# Side-chain requirements at a nanobody interface with a helix-turn-helix protein

The target was a helix-turn-helix domain-containing protein from Lactobacillaceae: MIYKKDFTTTYTINGHEYTVTAPALFDSNTNELIPDKKLDDKATEIARQQYRNDMGLVTPKDLKEYRAKLGISQRKLAESTGLSPNTIALYESGAFPTTANNKLLKSLINNA

The starting binder was a nanobody (VHH) of 123 residues: QLQLVESGGGLVQPGGSLRLSCEASGFTFSSANMGWYRQAPGKQRELVAFIYTDYITNYADSVKGRFTISRDNAKNTVYLQMNSLRPEDTAIYYCAKVRGRASAYDPGRNAYWGKGTPVTVSS

The two are predicted to dock like this:
């Protein structure tokens, strides 16, 4: 049988620690963790968002909302910033911006 | 055929350093979560360090600040840098390919194990 309960793990991202409590699946006979891609990804995403907040990083949501507000594509945003469309797509998928790109994107979003 | 081959273990004095390597083959290394576990005589196998495909890591409390896990996807290799070694770190160290999140103890069927490399910290 499988049961669900909260599981606490400490993640390290670029030297910073984030303790996350999130649901996980367990085997009721052995009490072992059972992999579940959706729950596992949700747990690591909580840590990533804490890291973004800590470091003042532009989030995927920030970029998507900015583009929606202006009615522009990822390609158009890339053109206006001098970044590649691939780079914009990676940031919107959750990759962490570099310091220089973060500063550029934050100034753009804050001045809109 | 899936293989994990550990190396770099040995005898070292307290306060010393070792670097363990684990060369992997037979699977898509860049898509696998990897871990180092250890087992001392008479004890259960326990997590030492864990690294996800996106380089996020977990460490056992007992090794934080002293050990560093890293991966080189071009070489299909995971490393464990062990500094400030203590007699309590004496164990057989196992490389593992692990499905799912890091677990403090043996993940059972979710792990594929290497053969292990012994580490002895003794004066």

Residues were numbered sequentially along each chain, not by an antibody scheme. All structures and effects on binding came from computation, and none from experiment.

The site comprised strands, a loop and a helical surface of the target. The binder's second complementarity-determining region (CDR2) lay along the target strand from Thr10 to Ile13 and reached the helical residues Thr44 and Arg48. CDR3 met the target at Pro23 and Ala24, at loop residues Leu33 and Pro35, and at helical residues Asp40 and Ala43. Binder framework residue Lys64 formed a salt bridge with target Glu17. Each candidate carried substitutions in the binder and was compared with the baseline, the best design up to that point.

## CDR2 along the target strand and helix

When Ile56→Phe and Thr57→Ser were introduced, the predicted verdict for binding was impairment. Ile56 had rested against target Tyr11, Ile13 and Arg48, while Thr57 shared a backbone hydrogen bond with target Thr12. The candidate could not be placed reliably. A rigid ring may have fitted poorly in the space isoleucine occupied, but the two effects were not separated.

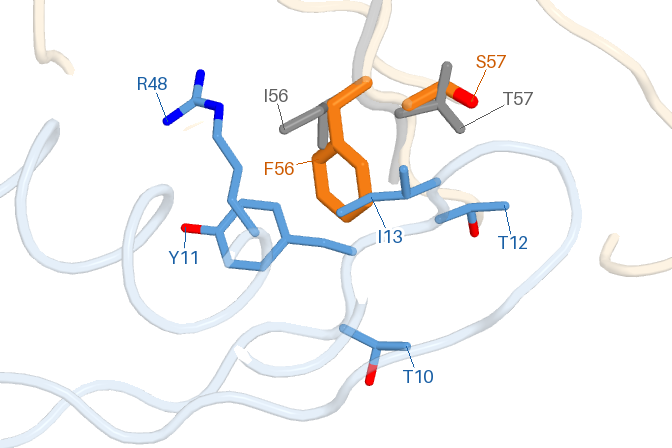
Ile56→Phe and Thr57→Ser laid onto the baseline pose near target Tyr11, Thr12, Ile13 and Arg48, with old side chains gray, new ones orange and target residues blue. The close-ups each come from a single predicted structure, whose polar contacts are dashed; the text counts only contacts that most of the models share.

The binder with Tyr52→Phe and Arg101→Asn was predicted to underperform the baseline. Tyr52 had contacted target Tyr11 and Thr44. Arg101 had hydrogen-bonded to the backbone of target Pro23, lain against Ala24, Asp40 and Ala43, and formed a salt bridge with Asp40. No dependable pose emerged, although a short, neutral asparagine seemed unlikely to replace those contacts.

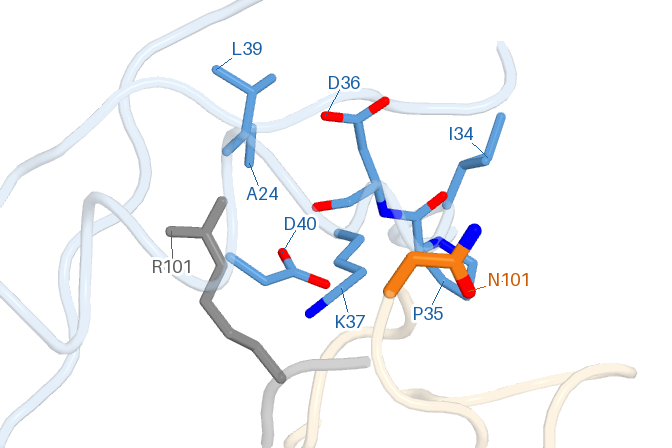
Arg101→Asn laid onto the baseline pose near target Ala24, Pro35, Leu39 and Asp40.

Against Asp54→Glu with Thr57→Ile, the baseline was expected to remain the better binder. Asp54 had formed a salt bridge with target Arg48. Glutamate kept the charge on a longer arm, while isoleucine removed a hydroxyl beside target Thr12. Either could have disturbed CDR2, but the new geometry was uncertain.

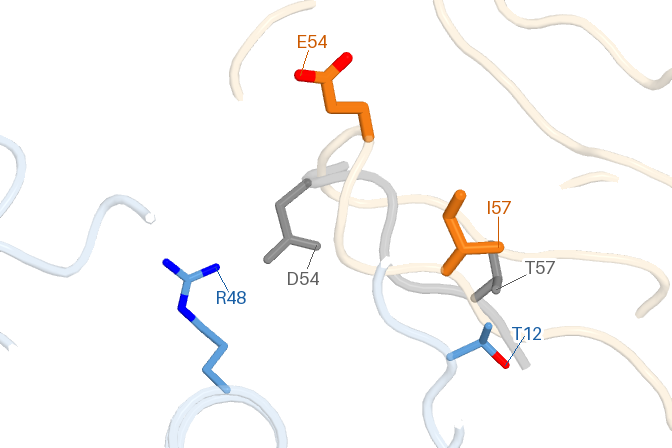
Asp54→Glu and Thr57→Ile with target Thr12 and Arg48.

## The loop backbone and the CDR2 face

In the model, binding after Asn110→Met moved downward from the baseline. Asn110 had hydrogen-bonded to the backbone of target Leu33 and leaned on Pro35. The candidate's contacts were unresolved, but methionine lacks an amide, so loss of that hydrogen bond was a plausible cause.

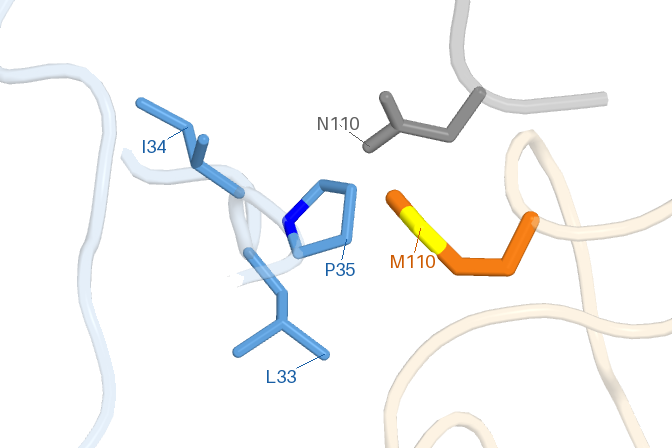
Asn110→Met beside target Leu33, Ile34 and Pro35.

For Tyr52→Phe with Tyr59→Lys, the predicted outcome was a loss of affinity. The first substitution removed a hydroxyl near target Tyr11 and Thr44, and the second charged a position that had only grazed target Thr12. No reliable pose was obtained. Both candidates carrying Phe52 had now fallen short, though neither isolated it.

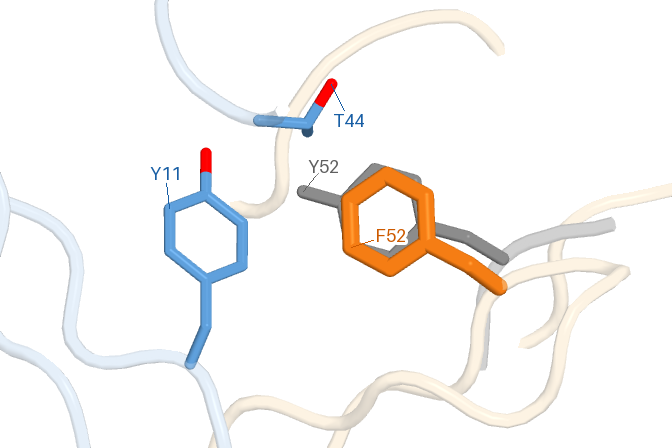
Tyr52→Phe with target Tyr11 and Thr44.

For the candidate with Asn58→Tyr and Asn110→Val, computed affinity fell. The two asparagines had hydrogen-bonded to the target backbone, at Thr10 and Leu33 respectively. The new arrangement was uncertain, but a valine side chain cannot form such a bond, and tyrosine probably carried its hydroxyl too far out to stand in for an amide.

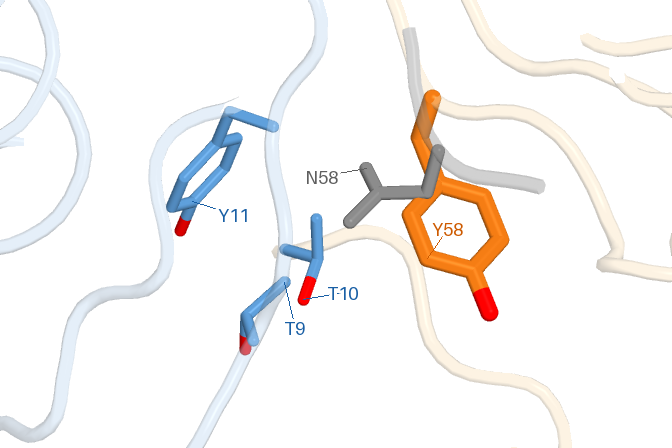
Asn58→Tyr beside target Thr9, Thr10 and Tyr11.

With Ser31→Leu and Asn110→Tyr introduced, the modelled verdict was weaker binding. Ser31, in CDR1, had made no persistent target contact. Suspicion therefore fell mainly on the bulky ring that replaced the amide beside target Leu33 and Pro35, although no trustworthy pose was available to confirm this.

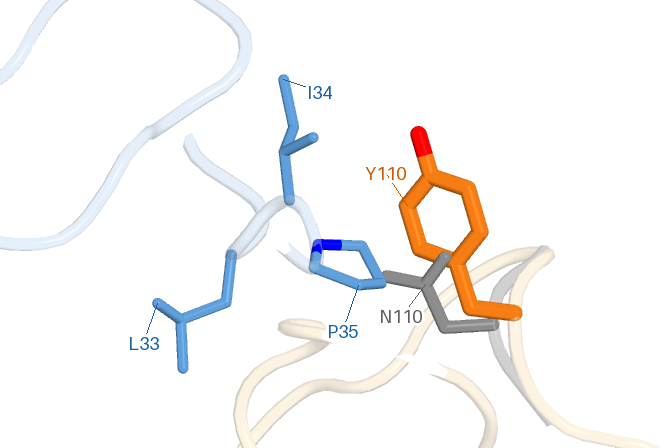
Asn110→Tyr laid onto the baseline pose beside target Leu33, Ile34 and Pro35.

## Side chains facing the helix

The binder with Arg101→Ile alone underperformed the baseline in the prediction. Its placement was unresolved, but isoleucine could supply neither the salt bridge to target Asp40 nor the hydrogen bond to target Pro23. Hydrophobic bulk near the target's Ala24 and Ala43 apparently could not replace arginine's reach and charge.

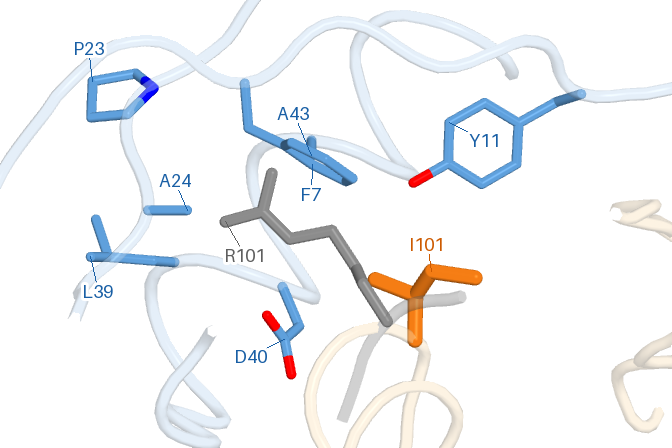
Arg101→Ile among target Phe7, Tyr11, Pro23, Ala24, Asp40 and Ala43.

After Tyr52→Ala, the baseline remained the better predicted binder. Truncation to a methyl group removed the ring that had lain against target Tyr11 and Thr44. The model settled on no convincing pose, and lost packing surface was the simplest interpretation.

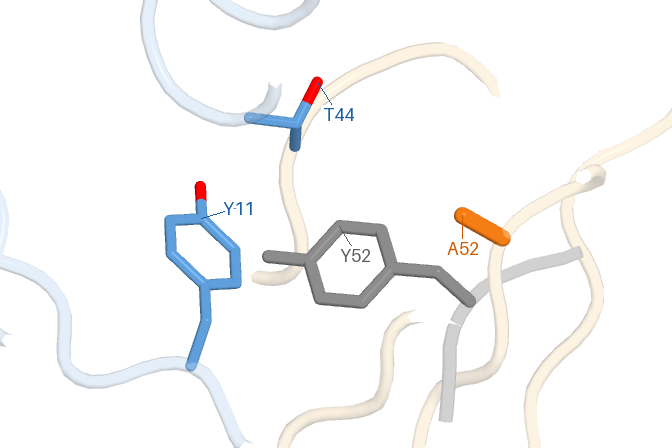
Tyr52→Ala with target Tyr11 and Thr44.

Modelled binding after Asp54→Asn and Arg101→Leu moved downward. Together these neutralized the binder's partners for target Arg48 and Asp40, and the complex became uncertain. The result was consistent with a need for complementary charges, without showing how much each contributed. The starting design was still the baseline.

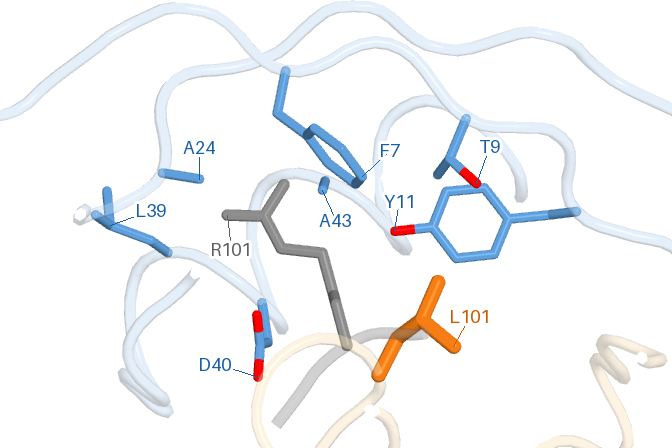
Arg101→Leu among target Phe7, Tyr11, Ala24, Leu39, Asp40 and Ala43.

## CDR3 beside the target loop

For Tyr105→Arg with Arg109→Lys, the predicted outcome was a gain of affinity. Position 105 had no persistent target contact before or after, and Lys109 gave up the marginal contacts of Arg109 with target Asp27 and Glu32. The contacts thus did not explain the gain, though added positive charge near those acidic residues might have helped. Both substitutions entered the baseline.

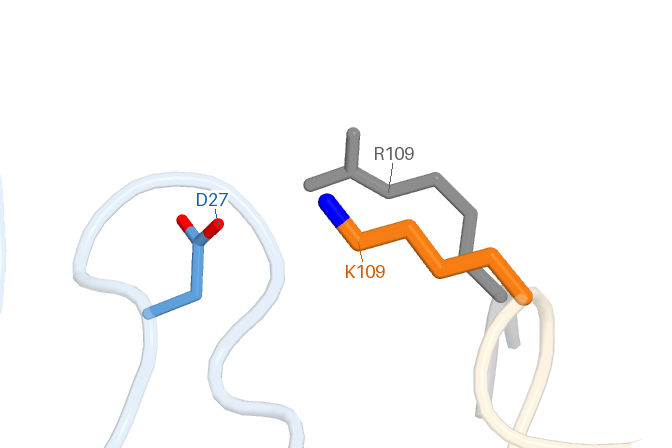
Arg109→Lys with target Asp27.

For the Asn110→Leu candidate, computed affinity fell steeply relative to the new baseline. Leucine approximates asparagine in size, but its side chain cannot hydrogen-bond to the backbone of target Leu33. Although the pose was undetermined, this result and the earlier methionine both suggested that the polar amide mattered more than filling the space.

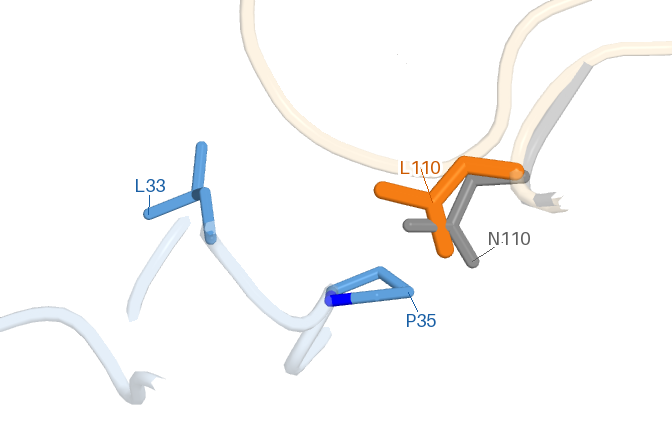
Asn110→Leu beside target Leu33 and Pro35.

When Arg99→Lys and Arg101→Tyr were introduced, the predicted verdict was severe impairment. Arg99 had rested on target Pro35, and lysine at least preserved its charge. Tyrosine removed the charge facing target Asp40, making it the likelier cause, but the candidate had no reliable pose and the effects could not be separated.

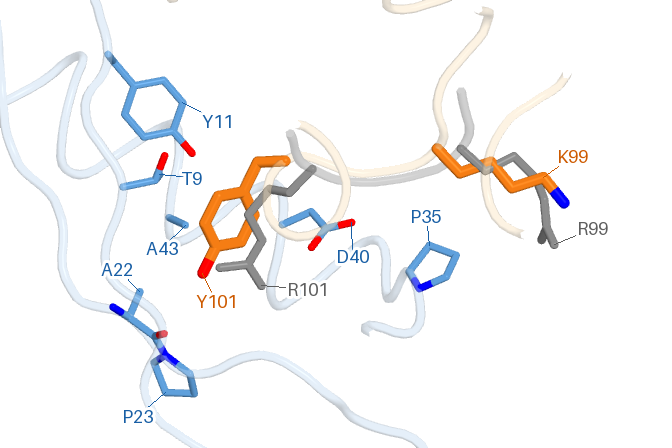
Arg99→Lys and Arg101→Tyr with target Tyr11, Pro23, Pro35, Asp40 and Ala43.

## The edge of the target strand

The binder with Asn58→His was predicted to outbind the baseline. In that baseline, Asn58 had hydrogen-bonded to target Thr9 and to the backbone of Thr10. Histidine kept the backbone bond and exchanged the Thr9 contact for a bond to the Thr10 side chain. Its compact ring, able to donate and accept hydrogen bonds, may have matched this polar strand more closely. His58 was carried forward.

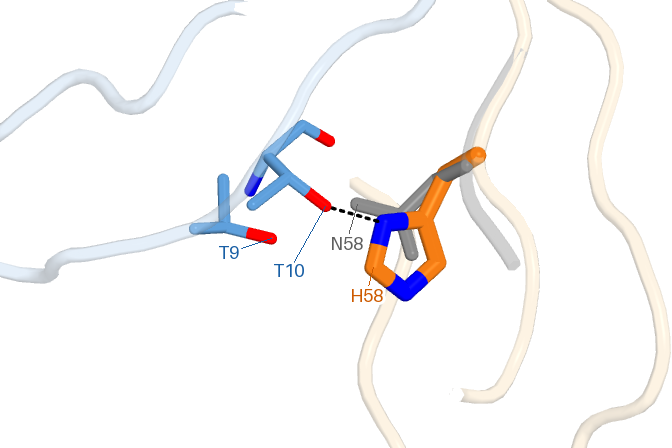
Asn58→His beside target Thr9 and Thr10.

Against Thr57→Ile with Arg99→Asp, the baseline was expected to be much the better binder. Thr57 had hydrogen-bonded to the backbone of target Thr12 through both its main chain and its side chain, and Arg99 had contacted target Pro35. The new contacts could not be assigned. Charge reversal near an acidic part of the target was one possible cause, and a larger β-branched residue at position 57 was another.

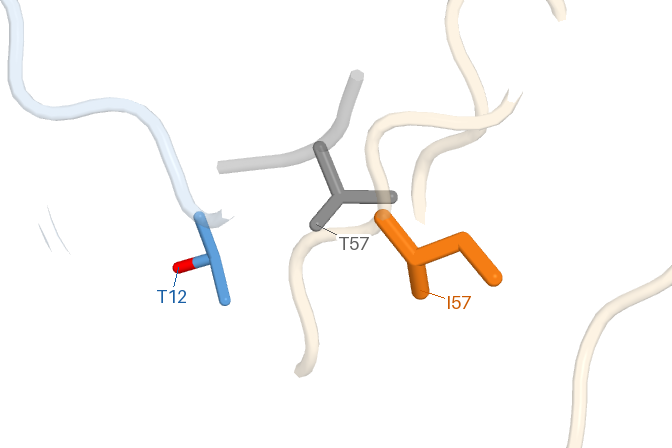
Thr57→Ile beside target Thr12.

According to the model, binding after Thr57→Leu and Lys109→Arg moved upward. Leu57 retained the main-chain bond to target Thr12 and lost the side-chain bond, so the threonine hydroxyl was evidently dispensable here. The restored Arg109 brushed target Thr30 and Glu32. These small changes did not clearly explain the gain, and neither substitution could be credited alone. Both were kept.

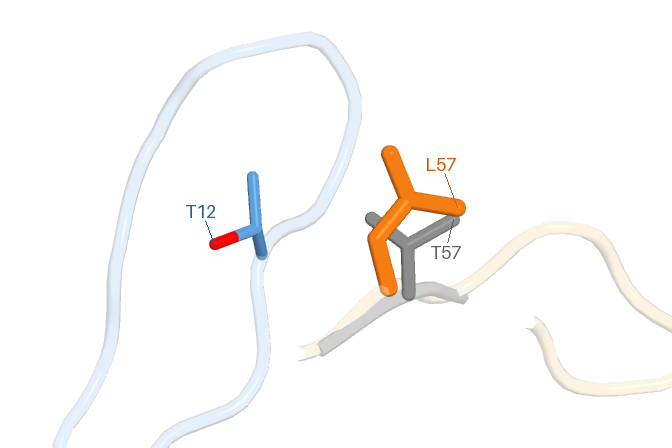
Thr57→Leu beside target Thr12.

## The loop rim and the charged positions

For Arg105→Ser with Gly108→Ala, the predicted outcome was essentially no change in affinity. In the current baseline Arg105 lay against target Asn31, a contact that serine lost, while position 108 only skimmed target Glu32 in either form. Binder Lys64 also lost its packing against target Glu17. These contacts seemed to contribute little, and the baseline was retained.

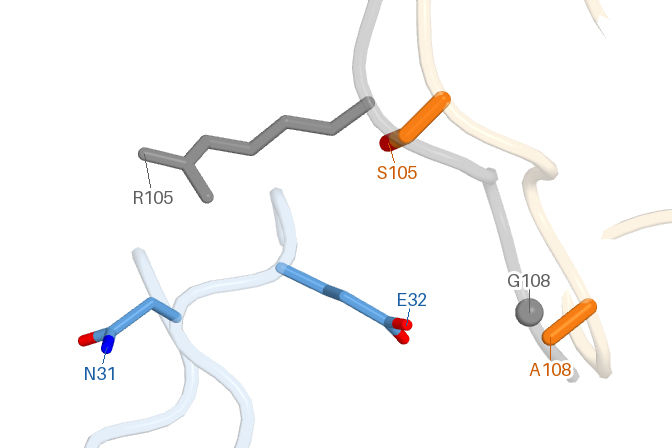
Arg105→Ser and Gly108→Ala with target Asn31 and Glu32.

For the candidate with Asp54→Glu alone, modelled affinity fell sharply. Aspartate had paired with target Arg48, whereas the glutamate complex could not be modelled with confidence. Because charge was conserved, the result suggested a geometric constraint, with one extra methylene perhaps enough to misplace the carboxylate.

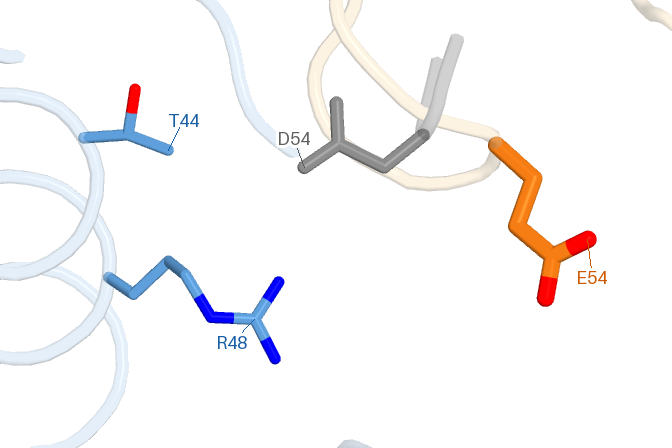
Asp54→Glu with target Thr44 and Arg48.

With Leu57→Thr and Arg99→Asp introduced, the computed verdict was a large impairment. Thr57 regained its side-chain bond to target Thr12, and Asp99 still touched target Pro35. Elsewhere, binder His58 lost its bond to the side chain of target Thr10, while binder Arg101 lost contact with target Ala24 and gained a bond to the backbone of Leu39. The negative charge may have shifted the interface, although the reversion at position 57 could also have contributed. Neither substitution was kept.

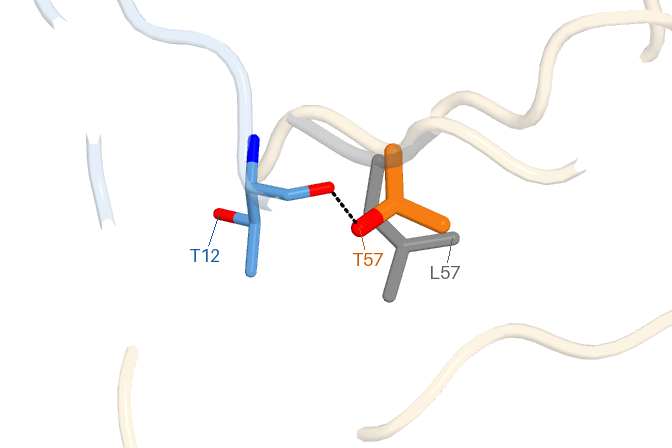
Leu57→Thr beside target Thr12.

## The interface as a whole

The best design carried Thr57→Leu, Asn58→His and Tyr105→Arg, with position 109 back at its original arginine. Its interface was modelled with confidence, and it was predicted to bind far better than the starting nanobody.

Its sequence was: QLQLVESGGGLVQPGGSLRLSCEASGFTFSSANMGWYRQAPGKQRELVAFIYTDYILHYADSVKGRFTISRDNAKNTVYLQMNSLRPEDTAIYYCAKVRGRASARDPGRNAYWGKGTPVTVSS

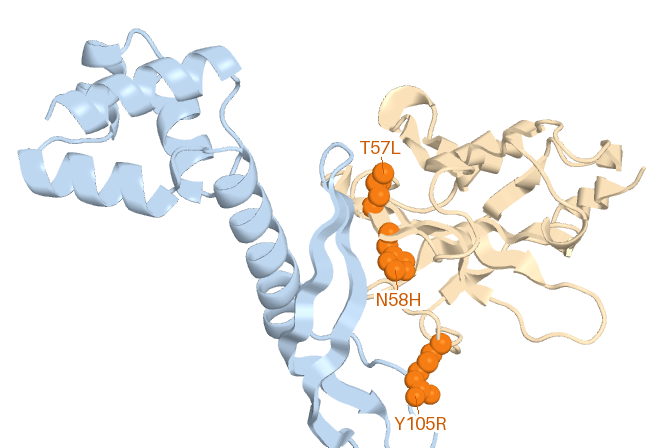
The final complex, with the target pale blue, the binder pale orange and side chains differing from the start as orange spheres.

In CDR2, the predictions favored tyrosine at position 52 against target Tyr11, a short acidic aspartate at 54 opposite target Arg48, and isoleucine at 56 against target Tyr11, Ile13 and Arg48. Position 57 paired with target Thr12 through its backbone and accommodated leucine. Histidine at 58, bonded to target Thr10, was the only substitution to give a predicted gain on its own.

In CDR3, they favored a long, positively charged arginine at 101, spanning target Pro23 and Asp40, and a small amide at 110 for the backbone of target Leu33. Arginine at 99, over target Pro35, was also preferred, though it was varied only in pairs. Positions 105 and 108 appeared more tolerant, and the framework salt bridge from Lys64 to target Glu17 was never tested directly.

The predictions disfavored removing the ring at binder position 52, lengthening the acid at 54, and placing hydrophobic residues at 101 or 110. On the weaker evidence of paired substitutions, they also argued against phenylalanine at 52 or 56, isoleucine at 57, tyrosine at 58 and a negative charge at 99.